# Design review: a helical minibinder for a beta-microseminoprotein-like protein

The binder covers a long strip of its target, running from a leucine-rich helix near the N-terminus to a more polar patch of strands and loops. The target is a beta-microseminoprotein-like protein from Percomorphaceae, possibly a single domain of it, and the binder has 87 residues arranged mainly as two helices. All structures and outcomes here are model predictions, and none has been checked by experiment.

Target sequence: MHAVISVFHVKKYLALALLLSALLSLSNAQCYRMAIEPGMTRCQDSVDKTWHDVGSKWRNSQCMDCTCTQCCAAYSTPTSFPEDCVSVFDQKACKYIVHKKDDPSVLCPIFAKPHTTNFEQ

Starting binder: DEEIEFIEALIRLAERILRRLRERLEQLRPIFRRLYERVQSGDSSPPSIRSLRQILQQIRRAEALIIVLNALLRVLRIDLAELKRAA

A model of the two together, with the target as the first chain:
């Protein structure tokens, strides 16, 4: 009894610690890093094959905001919205648009207003 | 009852993290492929190899987390079913 309870509590804390660690490693930034050599003056964007000066910033065709050492997504991916809405990626604006399925001109503001519908009210 | 709710919350959190990990892989894999093609076509300079290795490490870490989280979900779902039977 006592040993079984202790194993259950240890398992719970290990599970929570693992999940929190995974969540922290994923918090908001969809980024990857790249190495440069000392003395490099330019680097190549691996997506578009374009050349850029070290210290400059650019956006590539996968909507990544890049420097020579790091690329990060320029967009946030919406994770929940009402059933009568759909999420569509706008390549030109580099962002997701959430709109009514039957009327693309009617936006669903759920992504910008967290107090209304996605919290299992 | 509190144990059931706690395990259910852990399962929901793990499922959300898995979705984010899969999204991250969808972003990283095309970038790895393009770098790999550059190295195969003759750009085997040390900076290109180092960048390829660094992106691969990020992909492998996400894949490993997915494996571990799927195993955790199996255990949590078994524990949940057992707790519900005992209640």
């Amino acid at each position: 009894m006592h040993a079984v309870i202790s194993v259950f509590h240890v398992k719970k804390y290990l599970a929570l610690a693992l999940l929190l660690s995974a969540l922290l490693s994923l918090s908001n930034a969809q980024c990857y890093r790249m190495a440069i050599e000392p003395g490099m003056t330019r680097c190549q964007d691996s997506v578009d094959k374009t050349w850029h000066d070290v210290g400059s910033k650019w956006r590539n065709s996968q909507c990544m905001d890049c420097t020579c050492t790091q690329c990060c997504a320029a967009y946030s991916t919406p994770t929940s919205f009402p059933e009568d809405c759909v999420s569509v990626f706008d390549q030109k604006a580099c962002k997701y648009i959430v709109h009514k399925k039957d009327d693309p001109s009617v936006l669903c503001p759920i992504f910008a207003k967290p107090h209304t519908t996605n919290f299992e009210q | 009852d509190e144990e059931i709710e706690f395990i259910e919350a852990l399962i929901r959190l793990a499922e959300r993290i898995l979705r984010r990990l899969r999204e991250r892989l969808e972003q990283l894999r095309p970038i790895f492929r393009r770098l790999y093609e550059r190295v195969q076509s003759g750009d085997s300079s040390p900076p290109s190899i180092r960048s390829l290795r660094q992106i691969l490490q990020q992909i492998r870490r996400a894949e490993a987390l997915i494996i571990v989280l799927n195993a955790l979900l199996r255990v949590l779902r078994i524990d949940l079913a057992e707790l519900k039977r005992a209640a």

At the start, the binder's Leu10, Ile17, Leu21 and Leu72 lie along the target helix, which presents Ala15, Leu16, Leu19, Leu23 and Leu26. Farther along, the binder's Ile31, Ile55 and Gln58 gather around target Tyr32. Every substitution is in the binder, and each variant is made from and compared with the working design, meaning the best one so far.

## 1. Arg24Glu

Arg24, in the binder's first helix, rests against target Leu26. Relative to the starting design, Arg24Glu seems to leave predicted complex formation unaffected, and it is not kept. The glutamate only grazes target Leu26 and Gln30. Neither is charged, which may explain why reversing the charge matters little.

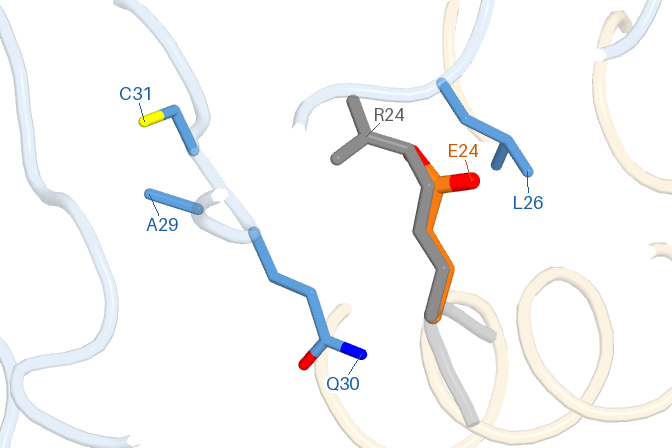
Arg24Glu beside target Leu26, Ala29, Gln30 and Cys31, with the old side chain gray, the new one orange and target residues blue. Dashes in these pictures mark polar contacts in a single prediction; only those that persist from model to model count as bonds in the text.

## 2. Leu35Ile

Leu35, later in the first helix, touches Ser46 in a target loop. The variant is predicted to be an equivalent binder, so leucine stays. Isoleucine makes the same contact, as suits a side chain of the same size and nonpolar character.

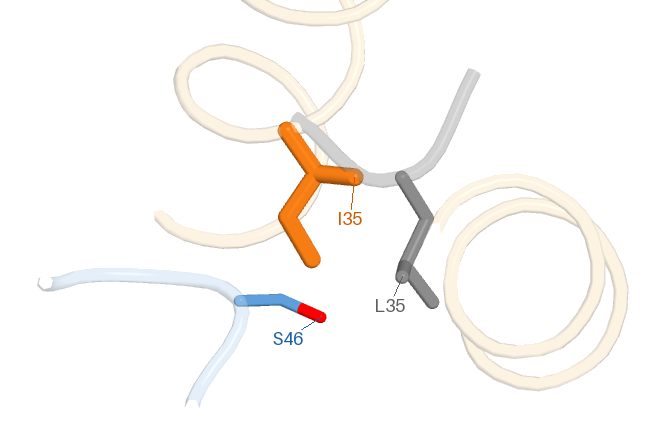
Leu35Ile next to target Ser46.

## 3. Leu21Gln/Gln58Phe/Asp79Gln

Leu21, in the first helix, lies against target Leu26. In the second helix, Gln58 contacts target Tyr32 and Asp79 forms a salt bridge with target Lys11. The verdict is reduced predicted binding, and the set is dropped. The variant has no reliable placement on the target. It gives up a hydrophobic contact and a charge pair while adding a bulky ring, and these effects cannot be separated.

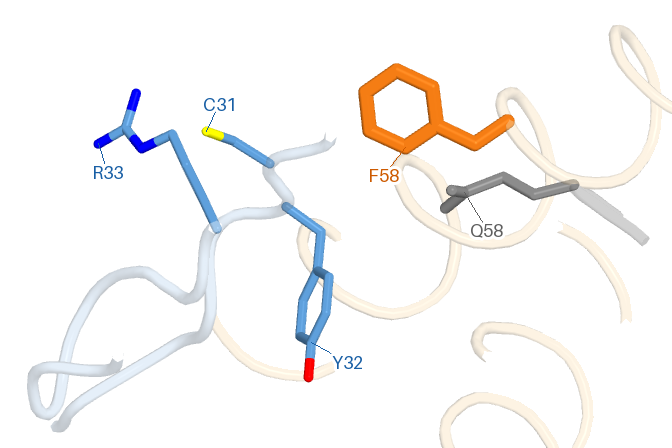
Gln58Phe with target Cys31, Tyr32 and Arg33.

## 4. Leu28Thr

Leu28, in the first helix, makes no consistent contact with the target. Leu28Thr is a predicted improvement and enters the working design.

Threonine itself only brushes target Ala29 and Gln30. Nearby, the binder's Gln27 gains a hydrogen bond to the backbone of target Thr77 and its Ile31 reaches target Gln30, while its Leu10 and Ala14 lose target Leu19. A smaller, more polar residue may let this stretch settle against the target's loops.

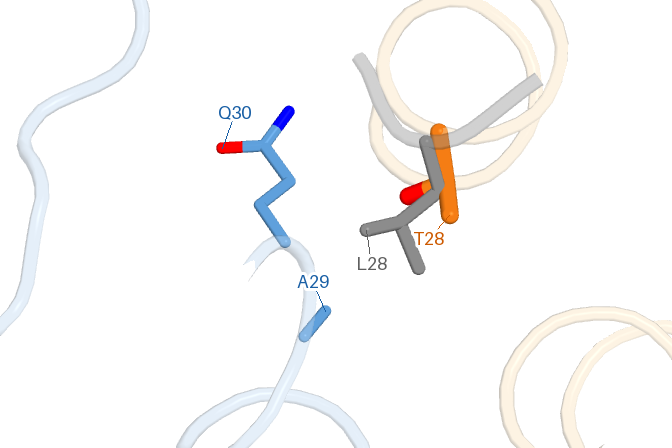
Leu28Thr near target Ala29 and Gln30, with the old binder laid onto the new pose.

## 5. Gln27Arg

The neighboring Gln27 lies against target Ser76 and Thr77 and hydrogen-bonds to the Thr77 backbone. Predicted affinity for the Gln27Arg variant stays about the same, and the working design keeps glutamine. The binder shifts, and arginine reaches the rings of target Tyr75 and Phe89. Aromatic partners suit arginine, but the lost contacts with Thr77 may cancel the benefit.

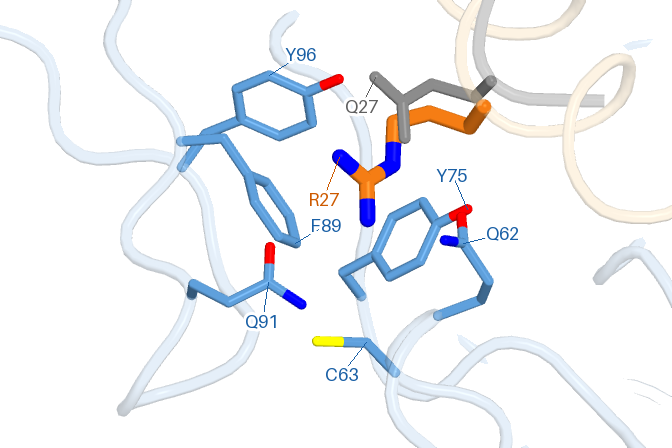
Gln27Arg among target Gln62, Tyr75, Phe89, Gln91 and Tyr96, with the old binder laid onto the new pose.

## 6. Pro47Leu/Leu69Ala/Asp79Glu

All three positions are in the second helix: Pro47 touches target Ser46, Leu69 touches target Leu18, and Asp79 pairs with target Lys11. Should the binder carry this set, its affinity is expected to fall sharply, so it is discarded. No dependable complex emerges. Shortening Leu69 plausibly costs hydrophobic packing, and replacing proline may alter the start of the helix, but no single substitution can be blamed.

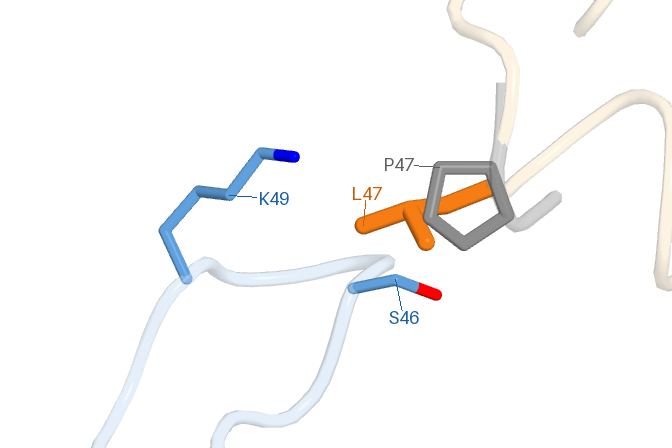
Pro47Leu near target Ser46 and Lys49, with the variant laid onto the earlier design's pose.

## 7. Leu35Phe

In the working design, Leu35 now sits against target Gln62. Leu35Phe seems to disfavor complex formation in the model and is not adopted. The ring reaches target Tyr32, Val47 and Met64, but the binder's Arg34 leaves target Tyr75 and its Gln58 loses a hydrogen bond to the backbone of target Gln30. The added bulk probably displaces useful neighbors.

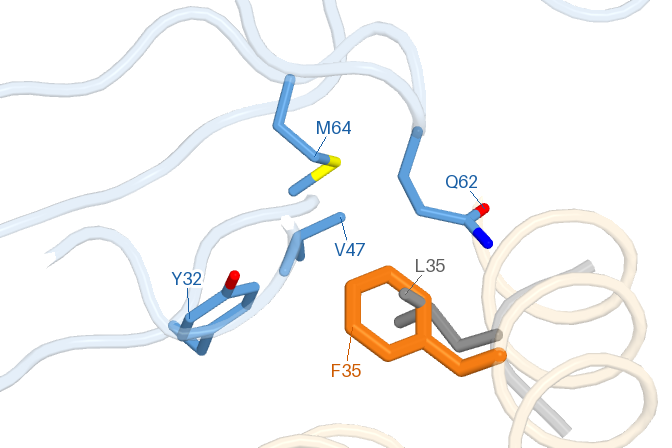
Leu35Phe among target Tyr32, Val47, Gln62 and Met64.

## 8. Leu35Tyr

The same leucine, against target Gln62, becomes tyrosine. The prediction is an impaired binder, and leucine again remains. Tyrosine hydrogen-bonds to target Tyr32 and touches target Val47 and Gln62, while the binder's Pro30 and Ile31 lose contacts. Together with the isoleucine and phenylalanine results, this suggests that the site suits a medium aliphatic side chain better than a ring.

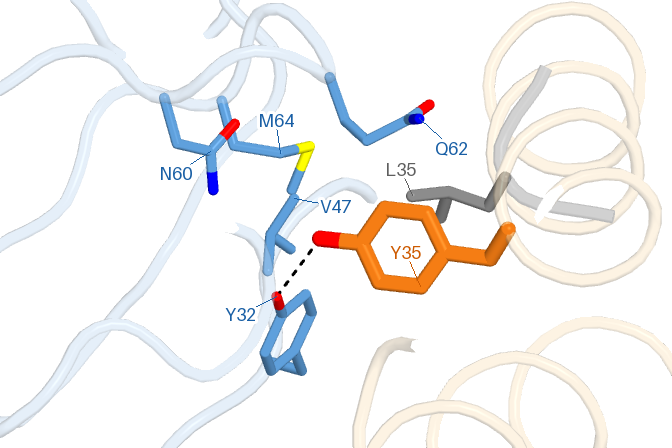
Leu35Tyr with target Tyr32, Val47, Asn60, Gln62 and Met64.

## 9. Arg38Lys

Arg38, near the end of the first helix, hydrogen-bonds to target Ser61 and the backbone of target Val47, and lies against target Gln62. The computed verdict on Arg38Lys is weaker binding, so arginine is retained. Lysine makes only glancing contact with target Gln44 and Ser46, and the binder's Arg34 and Leu35 also lose partners. The charge is preserved, so the missing hydrogen bonds are the likelier cause.

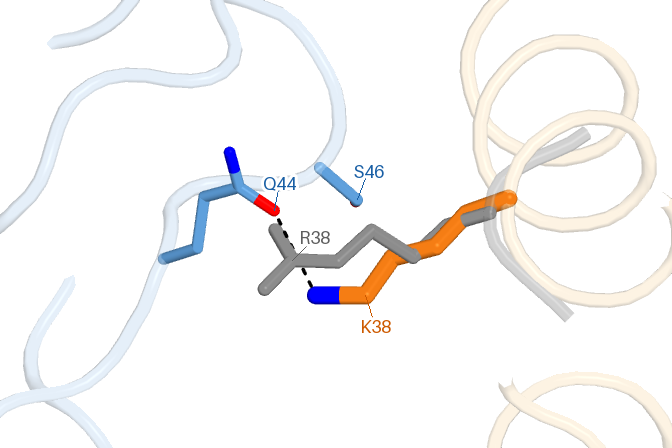
Arg38Lys near target Gln44 and Ser46, with the old binder laid onto the new pose.

## 10. Leu72Phe

Leu72, in the second helix, meets Ala15 and Leu18 on the target helix. Leu72Phe is predicted to be a neutral change and is left out. Phenylalanine keeps the Ala15 contact but not the one with Leu18, so the larger hydrophobic group appears to fit without adding anything.

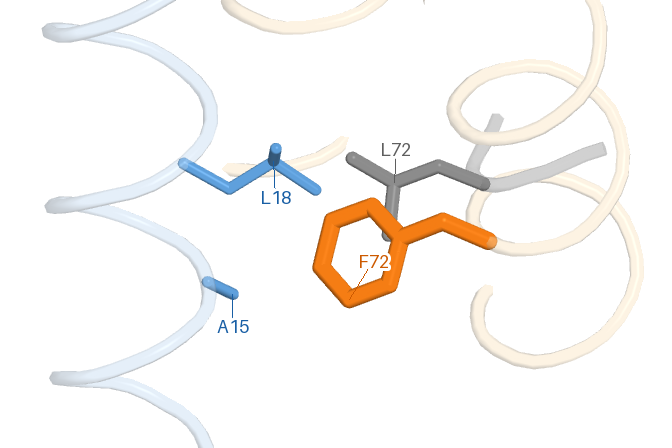
Leu72Phe against target Ala15 and Leu18.

## 11. Glu3Lys/Leu21Tyr/Pro47Asn

Glu3, at the start of the first helix, just grazes target Phe8. Leu21 rests on target Leu26, and Pro47 on target Ser46. Predicted affinity goes up, and all three substitutions join the working design.

The binder shifts, and Lys3 settles against target Phe8. Tyr21 keeps the contact with target Leu26, adds target Ala22, and hydrogen-bonds to both the Ala22 backbone and target Ser25. Asn47 touches target Met34 and bonds to the backbone of target Ala35. The binder's Leu10 and Ala14 also regain target Leu19. Pairing packing with hydrogen bonds is a plausible source of the gain, but the credit belongs to the set.

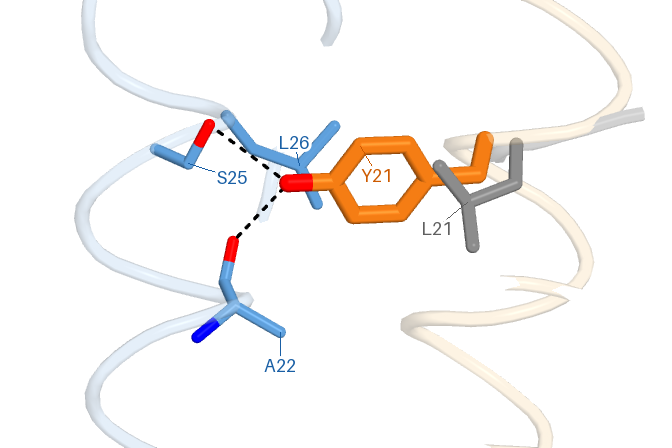
Leu21Tyr with target Ala22, Ser25 and Leu26, with the old binder laid onto the new pose.

## 12. Val68Phe

Val68, in the second helix, touches target Leu18. With Val68Phe, affinity is expected to hold steady, and valine stays. The ring meets the same leucine and finds no new partner, while the binder's Leu10 loses target Leu19. As at position 72, extra hydrophobic bulk seems to offer little.

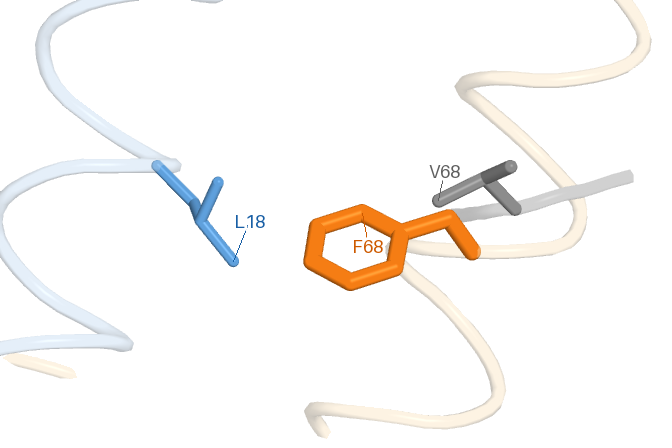
Val68Phe against target Leu18.

## 13. Asp43Trp

Asp43, in the loop between the binder's helices, forms a salt bridge with target Lys49. Relative to the working design, Asp43Trp is predicted to disfavor complex formation, and it is set aside. Tryptophan lies against target Gln44 and Lys49 but cannot pair with the lysine's charge. That loss is the simplest explanation, although several contacts along the first helix also disappear.

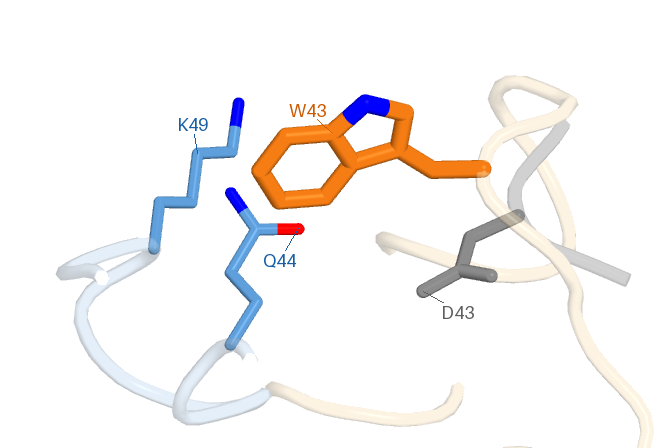
Asp43Trp beside target Gln44 and Lys49.

## 14. Lys3Ala/Ile17Tyr/Asp43Leu

Lys3 contacts target Phe8, Ile17 in the first helix sits against target Leu19 and Leu23, and Asp43 pairs with target Lys49. The variant is modelled as a severely impaired binder and is not kept. Its position on the target is too uncertain to read contacts from. Removing the aspartate probably hurts, as in the previous variant, and tyrosine may crowd the target's leucines, but the share of each substitution is unknown.

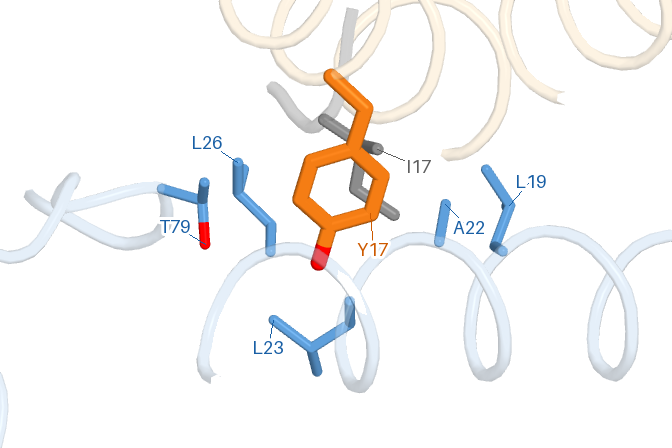
Ile17Tyr with target Leu19, Ala22, Leu23, Leu26 and Thr79.

## 15. Arg20Glu

Arg20, in the first helix, contacts target Leu26 and the target loop residues Thr77, Pro78 and Phe81. The verdict is essentially unchanged predicted binding, so arginine remains. Glutamate still touches target Leu26 and Thr77 and adds target Thr79, while the binder's Arg24 loses hydrogen bonds. These partners are uncharged, so the side chain's reach may matter more than its sign.

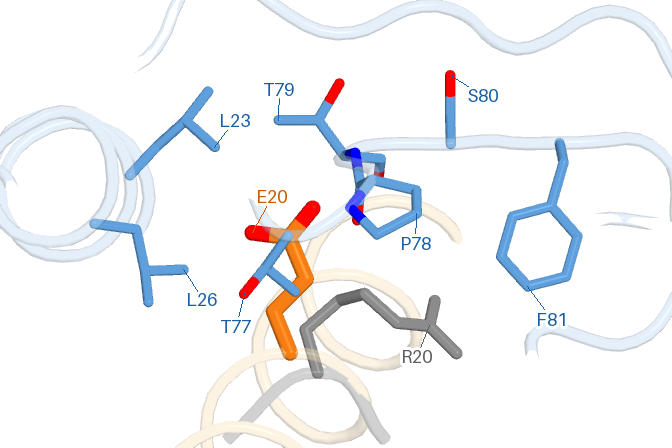
Arg20Glu among target Leu23, Leu26, Thr77, Pro78, Thr79, Ser80 and Phe81.

## 16. Gln27Arg

Since the shift in variant 11, Gln27 lies against target Tyr75 and Phe89. On this background Gln27Arg is a predicted improvement, and it is carried forward.

Arginine keeps both aromatic contacts and adds a hydrogen bond to target Gln91. In variant 5 the same substitution had to give up a backbone bond to target Thr77, but here that bond is already gone. This may explain the difference, and it shows that a substitution's value can depend on the pose.

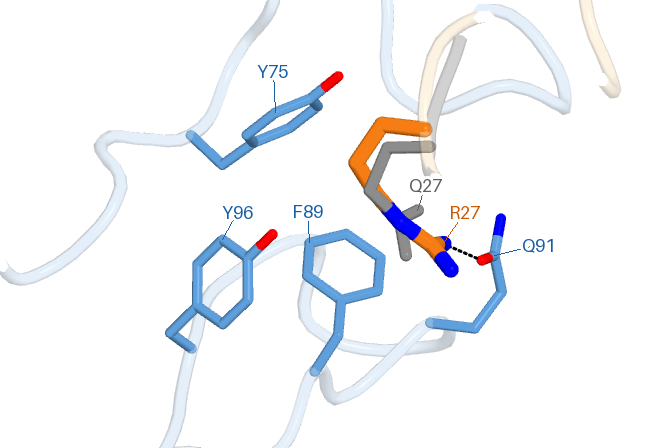
Gln27Arg with target Tyr75, Phe89, Gln91 and Tyr96.

## 17. Arg38Asn

In the current pose, Arg38 lies against target Lys49, bringing two positive charges close together. Predicted affinity rises with Arg38Asn, which becomes part of the working design.

Asparagine still touches Lys49 and hydrogen-bonds to the backbone of target Ser46 and Val47. Elsewhere, the binder's Arg19 gains bonds to the backbone of target Pro78 and Thr79, and its Leu13 reaches target Leu23. Relief of repulsion probably helps. So may the bonds to the Ser46–Val47 loop, which lysine failed to make in variant 9.

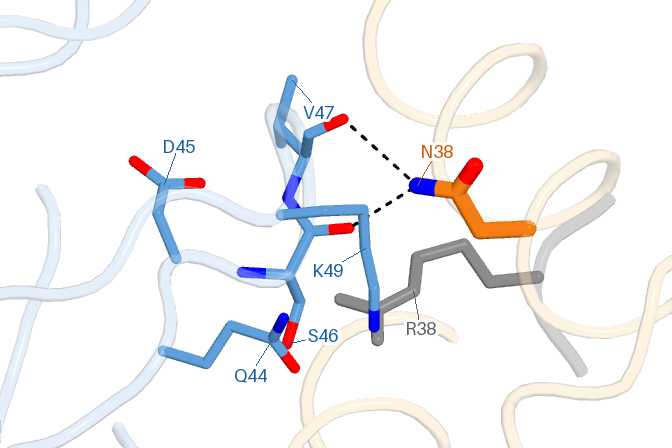
Arg38Asn beside target Gln44, Asp45, Ser46, Val47 and Lys49.

## 18. Arg16Asn

Arg16, in the first helix, touches Ser80 in a target loop. Should the binder carry Arg16Asn, its computed affinity stays level, so the substitution is not taken up. Asparagine hydrogen-bonds to the backbone of target Thr79, while the binder's Leu13 loses target Leu23. The gain and loss may offset each other.

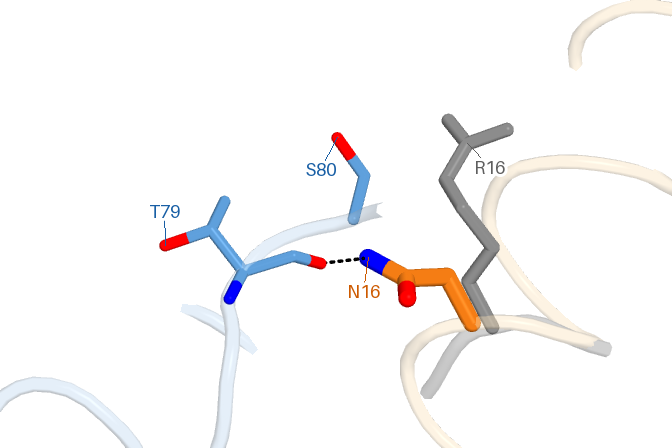
Arg16Asn near target Thr79 and Ser80.

## 19. Gln58Val

Gln58, in the second helix, now hydrogen-bonds to target Gln30 and the backbone of target Cys31. Gln58Val seems to disfavor the modelled complex, and glutamine is kept. Valine is short and nonpolar, and it scarcely reaches Gln30. The binder's Arg19 and Leu13 also lose their recently gained contacts, suggesting that the glutamine helps hold the wider interface in place.

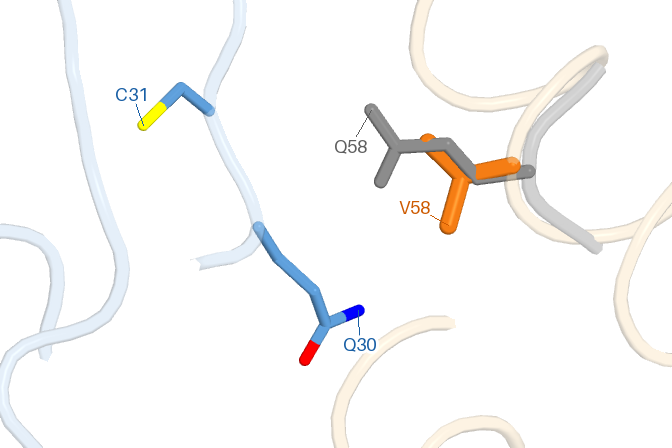
Gln58Val next to target Gln30 and Cys31.

## The resulting design

The best design overall is variant 17, which carries Glu3Lys/Leu21Tyr/Gln27Arg/Leu28Thr/Arg38Asn/Pro47Asn. It is predicted to bind far better than the starting design, and its interface is modelled with confidence.

Final binder: DEKIEFIEALIRLAERILRRYRERLERTRPIFRRLYENVQSGDSSPNSIRSLRQILQQIRRAEALIIVLNALLRVLRIDLAELKRAA

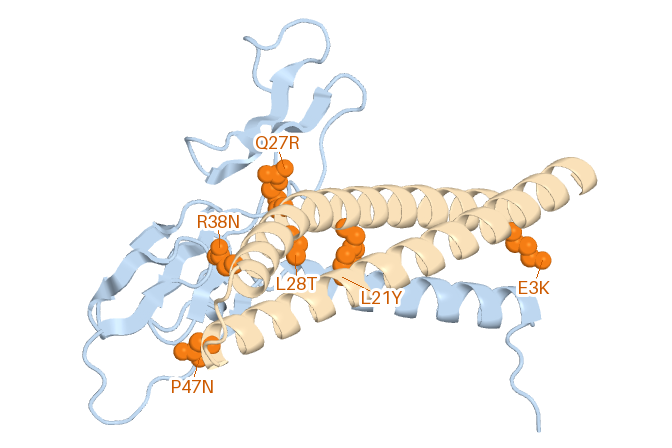
The whole final complex, with the target pale blue, the binder pale orange and the side chains that differ from the start as orange spheres.

## What this target wants from a binder

Along the target helix, the predictions favor keeping a nonpolar face. The binder's Leu10, Leu13, Ala14, Ile17 and Leu72 cover target Ala15, Leu16, Leu19, Ala22 and Leu23, and enlarging position 68 or 72 to phenylalanine brings no gain. The binder's Tyr21 combines packing with hydrogen bonding at target Ala22, Ser25 and Leu26, although its benefit, like that of Lys3 and Asn47, is seen only as part of a set.

On the strands and loops, the predictions favor well-placed polar groups. The binder's Gln58 bonds to target Gln30 and Cys31, with the small Thr28 also bonding to Gln30. Its Asn38 bonds to the backbone of target Ser46 and Val47, and its Asp43 pairs with target Lys49. In the final pose, arginine at binder position 27 suits target Tyr75 and Phe89. Binder positions 16, 20 and 24 tolerate the polar replacements tried.

The predictions argue against aromatic rings at binder position 35, where leucine or isoleucine serves, and against a positive charge at position 38 beside target Lys49. They also disfavor replacing the binder's Asp43 or Gln58 with nonpolar residues. A side chain that gains contacts of its own can still lower predicted binding, so each substitution is best judged across the whole interface and in the current pose.